# Side-chain changes in a minibinder against a Bet v I family protein

The starting design was a 63-residue minibinder with four helices, modelled against helices, strands and loops of a Bet v I/Major latex protein domain-containing protein from the PACMAD clade of grasses. All structures and binding outcomes here were computed, not measured.

Target sequence: MHSIDPFTGNPSQPPTATVESAKMKASKSHELVTDVTASELWKIYSTLRLEELARQLLPQVLQKLTVICGDGGVGTVIQVTVLTPGNSNPVTYKQEFVKIDNKNYIRELTPIEGDFLNLGFTKYVTRFEIIRKGPKSLLIKSSVVYEFDDGRPELEAAASTTPLALAARAIVKYVKEQKATETSS

Starting design: SLKAAIKFVEKLDAKYAKYIEELGDEDELDLEDVEDDPEMPFFVGSFFPGPQAGIKYIAKNIN

Predicted complex (target, then binder):
Amino acid sequence: MHSIDPFTGNPSQPPTATVESAKMKASKSHELVTDVTASELWKIYSTLRLEELARQLLPQVLQKLTVICGDGGVGTVIQVTVLTPGNSNPVTYKQEFVKIDNKNYIRELTPIEGDFLNLGFTKYVTRFEIIRKGPKSLLIKSSVVYEFDDGRPELEAAASTTPLALAARAIVKYVKEQKATETSS
Amino acid sequence: SLKAAIKFVEKLDAKYAKYIEELGDEDELDLEDVEDDPEMPFFVGSFFPGPQAGIKYIAKNIN
């Protein structure tokens, strides 16, 4: 039984009474223009430095970062502990680095199976790209690529690039501050 | 509930998406202003590096 839905131009209406639903497939992205160099950003975005900076910049949120396995390359698994103020119930989750493309400045990571993966997504990939736009113009593109059962439309709101956009701005600020400190000595 | 947690996170997301949009590309984020928001830890924890942990936590603590 493979093949296509029965030759309609719109396969959104299965003829059976089955409750198996199709998947929503989508993506969201955010882009930040900056004059920080690709080399400076890629040293952070391609490594554990990205997650370490998030912990340094938001210490009340990211309590702990532990490398479970790997050395920062593809296949590295990290565990992150998240604690919120006034709450004693920390939450931990794991993510895996699944792509690091040094030629094109692409990094991808995904949550791995565990207690916190079963929200209902069948795919959730975080992707970072550094894109040259001109001589002094660079784009940090942060994306989420996701899939979920279309019977769960509320999950659309759980896919967001907004925290990645905050992180991008925080990282740019950090890099500029480090450069200012280096030049002042 | 899970559904309520997703709506709560959606509201926070809209708030901070608007904040980011109001910053120009050349404006720097002031993390001290963001850290003063008692909802910011829930927001960052909900989405970075993925939505699952934060939403489950919020679902336990909203209802």

The binder's first helix ran along the target from Glu154 to Arg169, and the acidic loop after it reached target Val33 and Lys173. Helix 3 covered target Val61, Pro163 and Leu166, while the next loop and helix 4 met target Ala54, Tyr93 and Leu119. Each mutant was compared with the template it was made from, meaning the best design up to that point.

## Ile6→Arg

Ile6→Arg, in helix 1, was predicted to bind far more weakly. Isoleucine had rested against target Glu154. Arginine might seem a natural partner for that acid, but the mutant could not be placed reliably on the target, so the cause remained unclear.

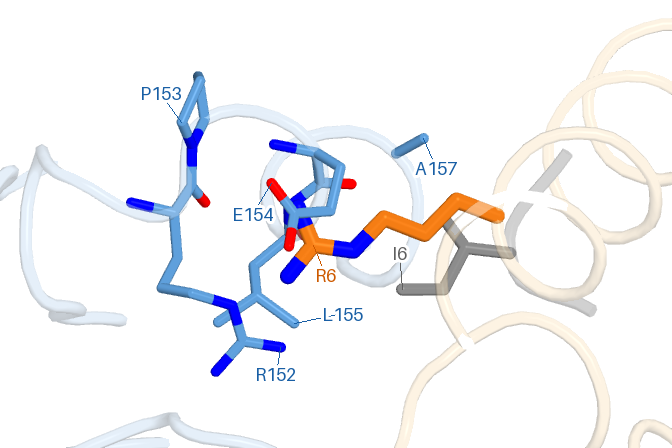
Ile6→Arg overlaid on the template's pose, with the old side chain gray, the new one orange, and target residues including Glu154 and Ala157 blue. Each close-up shows one of several predicted models, with close polar atoms joined by dashes; the text follows the consensus of the predictions, so the two can differ.

## Ile20→Thr

Predicted affinity was much lower with Ile20→Thr, further along helix 1. Isoleucine had nestled among target Thr162, Ala165 and Leu166. No dependable binding mode emerged for the mutant; the smaller, more polar threonine probably covered this largely nonpolar patch poorly.

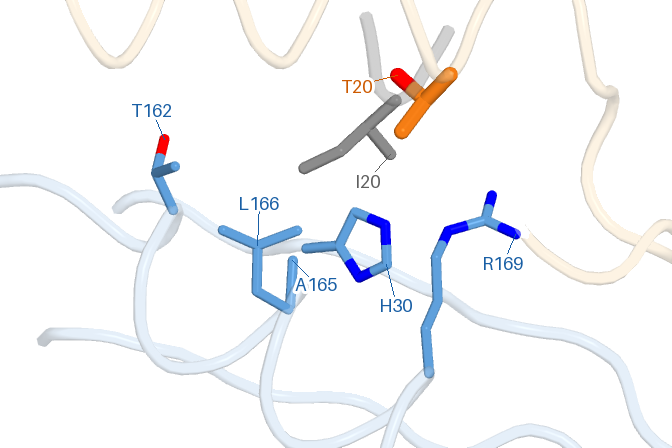
Ile20→Thr beside target Thr162, Ala165 and Leu166.

## Leu2→Arg/Phe43→Val

Leu2→Arg/Phe43→Val was predicted to impair binding severely. Leu2 in helix 1 had touched target Leu119, and Phe43 in helix 3 had covered target Thr162, Pro163 and Leu166. The mutant's placement was uncertain, and losing either hydrophobic contact could have been responsible.

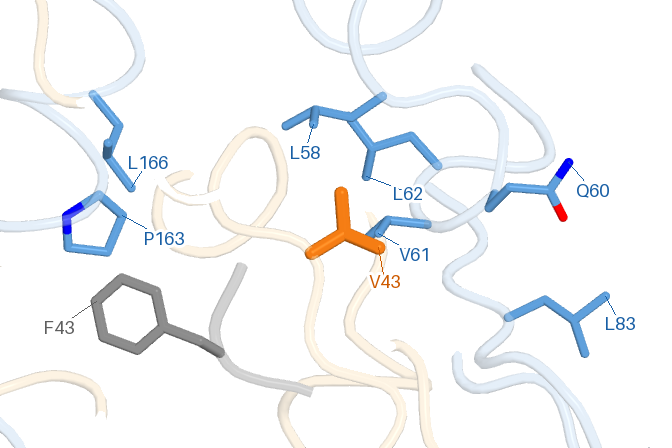
Phe43→Val overlaid on the template's pose, near target Val61, Pro163 and Leu166.

## Ile20→Tyr

The Ile20→Tyr mutant was predicted to bind much more weakly and had no well-defined position on the target. Since both a smaller and a larger hydroxyl-bearing residue fared badly, target Thr162, Ala165 and Leu166 seemed to prefer a medium-sized aliphatic partner.

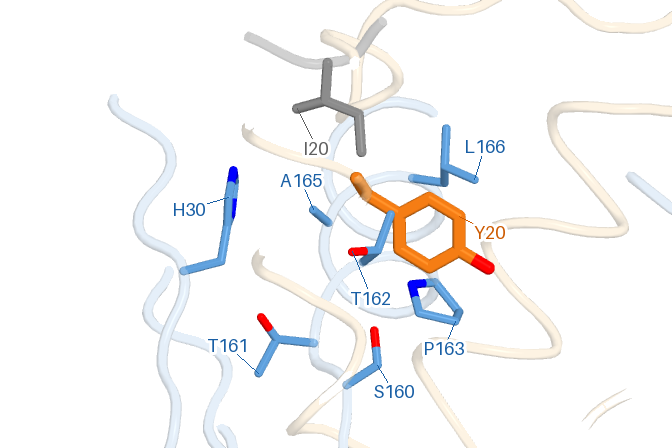
Ile20→Tyr overlaid on the template's pose, near target Thr162, Ala165 and Leu166.

## Pro41→Leu/Phe48→Leu

Pro41→Leu/Phe48→Leu was predicted to bind far more tightly and became the template. In helix 3, Pro41 had leaned on target Val61, whereas Leu41 only grazed target Leu57, Leu58 and Pro59. In the following loop, Phe48 had contacted target Ala54, Leu62 and Leu164, with a backbone hydrogen bond to Tyr93; Leu48 kept only Leu164.

Elsewhere, binder Tyr16 and Tyr19 gained target Leu166, and binder Asp27 reached target Leu32. The leucines' own contacts did not explain the gain. Removing proline may have steadied the helix, or a smaller residue at 48 may have let the binder settle better, but neither change was tested alone.

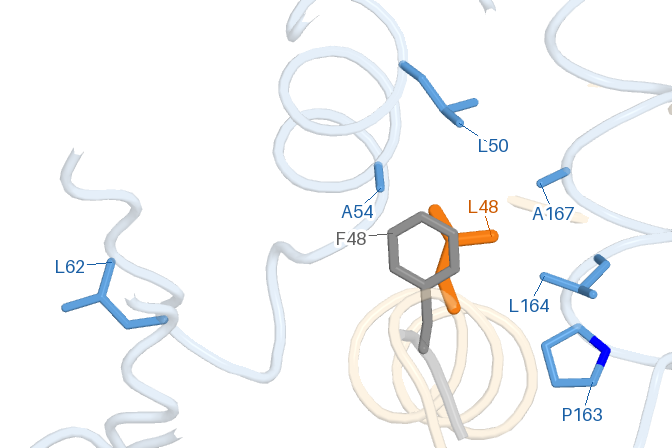
Phe48→Leu among target Ala54, Leu62 and Leu164.

## Asp27→Trp/Leu31→Gln

With Asp27→Trp/Leu31→Gln, predicted affinity was far lower. Asp27, in the acidic loop, had lain against target Leu32 and Val172, hydrogen-bonded to Thr34 and formed a salt bridge with Lys176. Leu31 in helix 2 had touched target Lys173. The mutant gave no trustworthy complex. Tryptophan cannot form that salt bridge, although the glutamine may also have contributed.

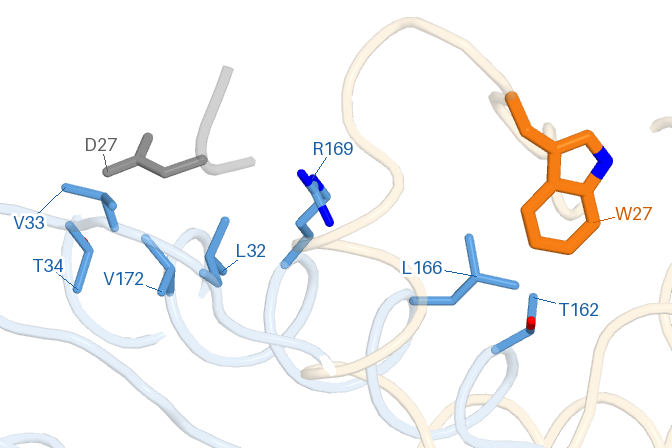
Asp27→Trp overlaid on the template's pose, near target Leu32, Thr34 and Val172.

## Phe43→Leu

Phe43→Leu was predicted to impair binding. The ring had sat on target Thr162 and Pro163, which leucine hardly reached, and binder Tyr16 and Tyr19 lost target Leu166. Aromatic rings stack well on proline, which may explain why a smaller aliphatic residue was a poor substitute.

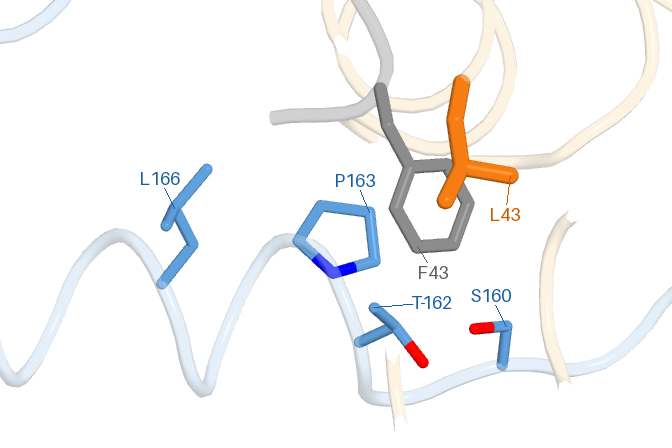
Phe43→Leu facing target Thr162 and Pro163.

## Asp27→Leu/Lys56→Phe

Much weaker binding was predicted for Asp27→Leu/Lys56→Phe. The changes removed the charges that had paired binder Asp27 with target Lys176, and binder Lys56, in helix 4, with target Asp115. Either loss could have mattered, but the modelled complex was too uncertain to interpret.

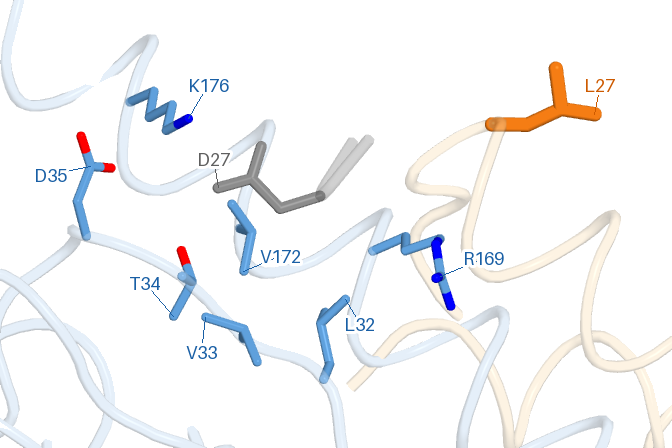
Asp27→Leu overlaid on the template's pose, near target Thr34, Asp35 and Lys176.

## Glu28→Arg

Glu28→Arg, in the acidic loop, was predicted to bind far more weakly. Glutamate had formed salt bridges with target Lys173 and Lys176. A positive charge facing those lysines was probably repelled, though no reliable arrangement was available to show it.

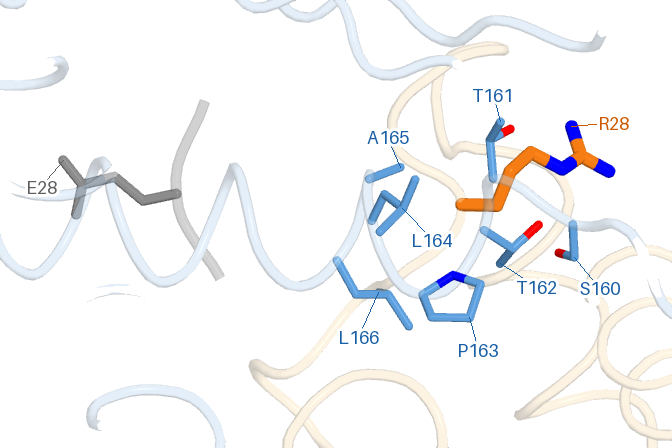
Glu28→Arg overlaid on the template's pose, with target Ser160 through Leu166.

## Leu48→Gly/Gln52→Val

Predicted affinity was lower for Leu48→Gly/Gln52→Val. Glycine retained only a trace of leucine's contact with target Leu164. In helix 4, Gln52 had hydrogen-bonded to the backbone of target Asp115 and touched Phe116 and Leu119; valine kept just Phe116. The binder also shifted, and lost packing, the missing hydrogen bond or a looser loop could each have played a part.

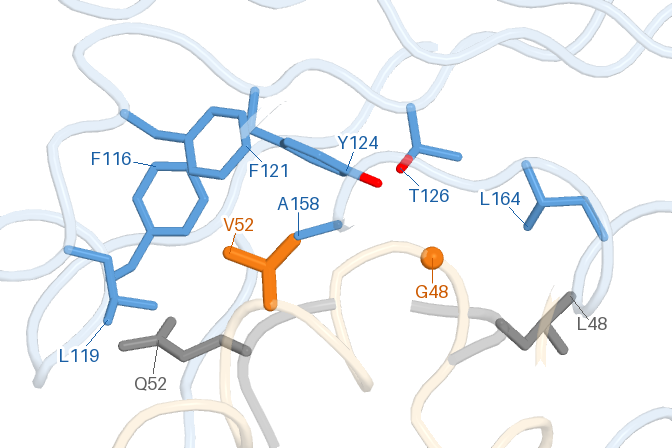
Gln52→Val and Leu48→Gly with target Phe116, Leu119, Tyr124 and Leu164.

## Asp27→Leu/Gln52→Val

Asp27→Leu/Gln52→Val was predicted to impair binding greatly, and its placement was unresolved. The new side chains could not reproduce the hydrogen bonds to target Thr34 and Asp115, or the salt bridge to Lys176. Every mutant lacking binder Asp27 fared very badly, suggesting that it was useful despite the like charge of nearby target Asp35, but it was never changed alone.

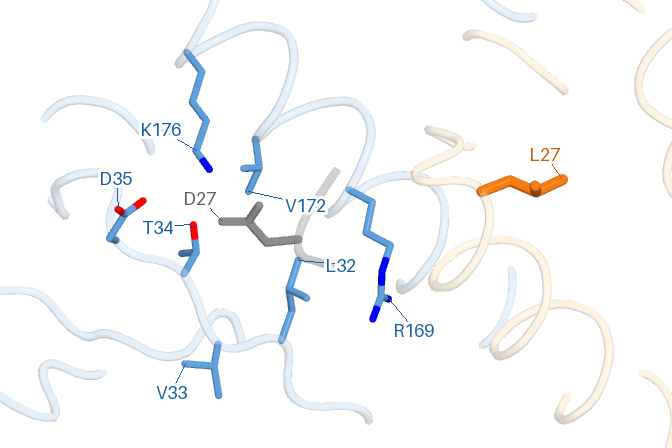
Asp27→Leu overlaid on the template's pose, beside target Leu32, Thr34 and Lys176.

## Ile6→Arg on the Leu41/Leu48 template

On this template, Ile6→Arg was predicted to bind more weakly. Arginine lay against target Ala157 instead of Glu154 and made no salt bridge. Other helix 1 contacts rearranged, with binder Leu2 leaving target Leu119 and binder Ile20 leaving target Ala165. In both backgrounds, the compact isoleucine apparently seated this helix better.

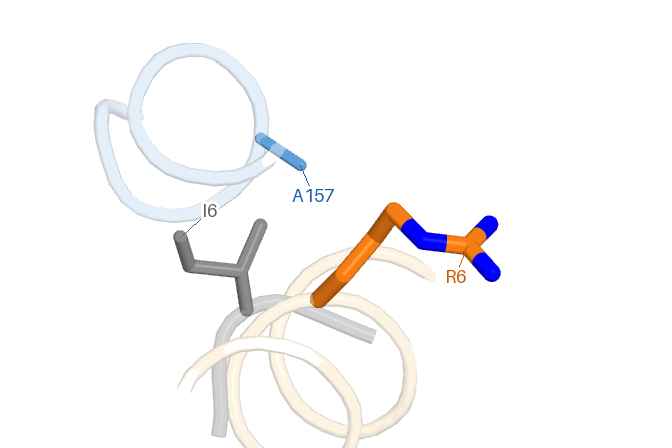
Ile6→Arg by target Ala157, with the template overlaid on the mutant's pose.

## Glu28→Met

Glu28→Met left predicted affinity about the same and was not carried forward. Methionine gave up the salt bridges but still lay along target Lys173 and Lys176, and also touched Val172. Together with the arginine result, this suggested that avoiding a positive charge mattered more here than keeping a negative one.

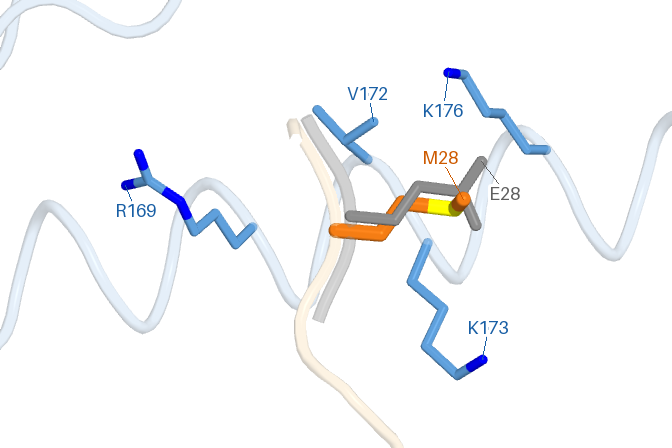
Glu28→Met against target Val172, Lys173 and Lys176.

## Leu29→Gly

The loop change Leu29→Gly lowered predicted affinity. Leucine had fitted among target Leu166, Arg169 and Ala170, while glycine merely brushed Arg169. The loop gained backbone hydrogen bonds to target Val33 and Arg169, but these apparently could not make up for the missing hydrophobic side chain.

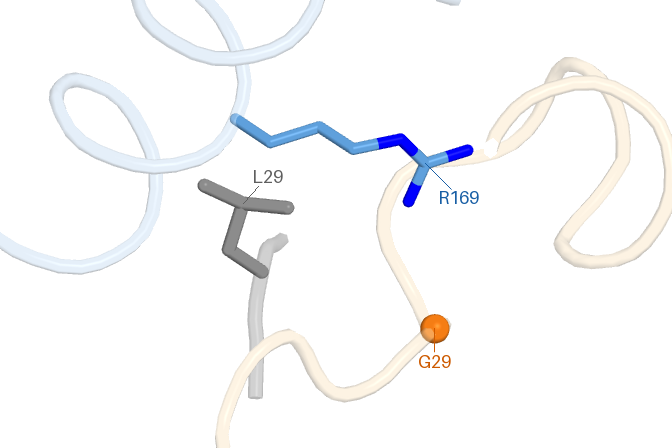
Leu29→Gly by target Arg169, with the template overlaid on the mutant's pose.

## Asp13→His

Asp13→His, in helix 1, was predicted to bind more weakly. Aspartate had hydrogen-bonded to target Ser160 and Thr162. Histidine still touched Ser160 but bonded to the backbone of target Ala157 instead. A small carboxylate probably suited the neighbouring serine and threonine better than a ring did.

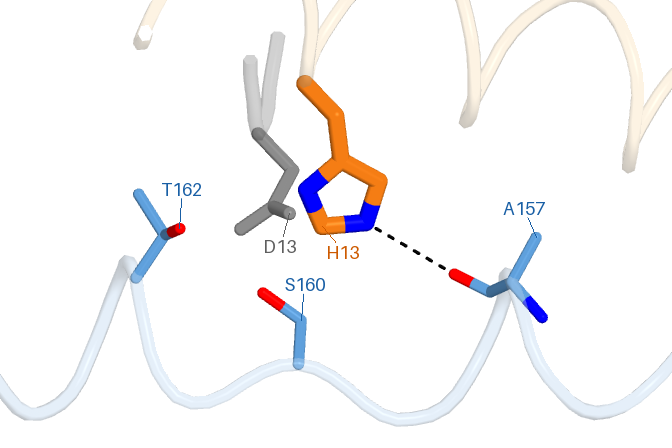
Asp13→His with target Ala157, Ser160 and Thr162.

## Pro49→Phe

Pro49→Phe, in the loop before helix 4, was predicted to improve binding and joined the template. Proline had contacted only target Tyr93. Phenylalanine spread across target Glu51, Tyr93 and Gln95, and made a backbone hydrogen bond to Gln95. Binder Phe42 and Tyr57 also picked up target Pro85. The larger ring and a backbone freed from proline's constraints may both have helped.

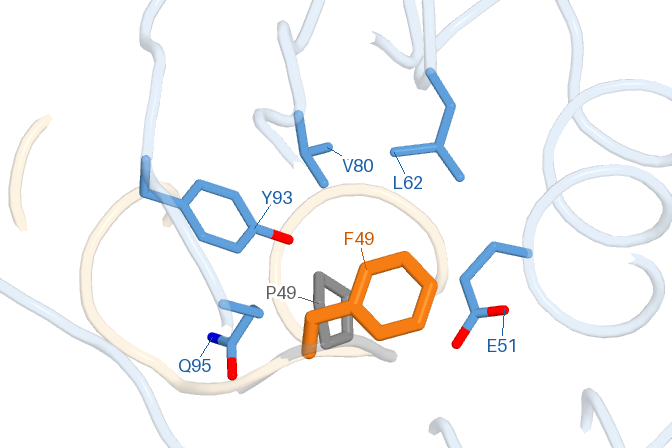
Pro49→Phe among target Glu51, Tyr93 and Gln95.

## Met40→Leu

Predicted binding was essentially unchanged by Met40→Leu, in helix 3, so the template kept methionine. Both side chains only skimmed target Leu166, consistent with a peripheral position that accepted either nonpolar residue.

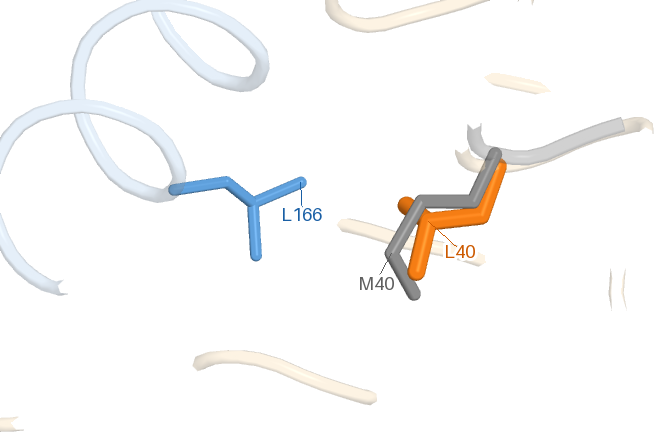
Met40→Leu near target Leu166.

## Pro41→Leu/Phe48→Leu/Pro49→Phe

The best design overall carried Pro41→Leu/Phe48→Leu/Pro49→Phe. It was predicted to bind far more tightly than the starting design, and its interface was modelled with confidence.

Final sequence: SLKAAIKFVEKLDAKYAKYIEELGDEDELDLEDVEDDPEMLFFVGSFLFGPQAGIKYIAKNIN

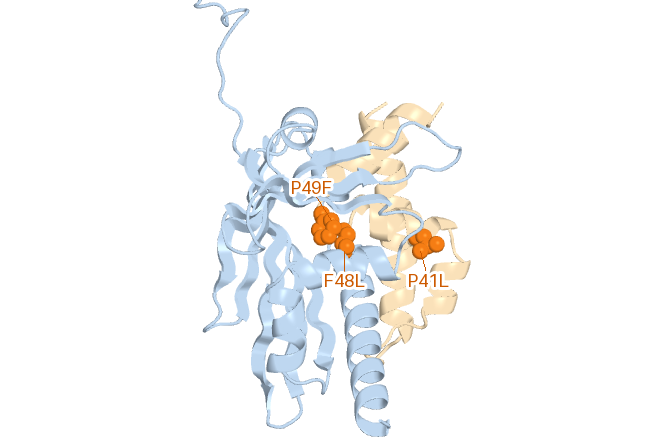
The final complex, with the target pale blue, the binder pale orange, and binder Leu41, Leu48 and Phe49 as orange spheres.

## What the target wants from a binder

The predictions favored well-fitted hydrophobic side chains along the target helix from Thr162 to Ala170: isoleucine at binder position 20, leucine at 29 and an aromatic ring at 43. They also favored leucines at 41 and 48, supported only as a pair, and phenylalanine at 49 against the target strand bearing Tyr93 and Gln95.

Among polar contacts, the predictions favored binder Asp13 facing target Ser160 and Thr162. Binder Asp27, facing target Thr34 and Lys176, and binder Gln52 and Lys56, facing target Asp115, also appeared worth keeping, though that evidence came only from combined changes. Position 28 accepted glutamate or methionine, and position 40 methionine or leucine.

The changes to avoid, by these predictions, were arginine at 6 or 28, histidine at 13, threonine or tyrosine at 20, and smaller side chains at 29 or 43.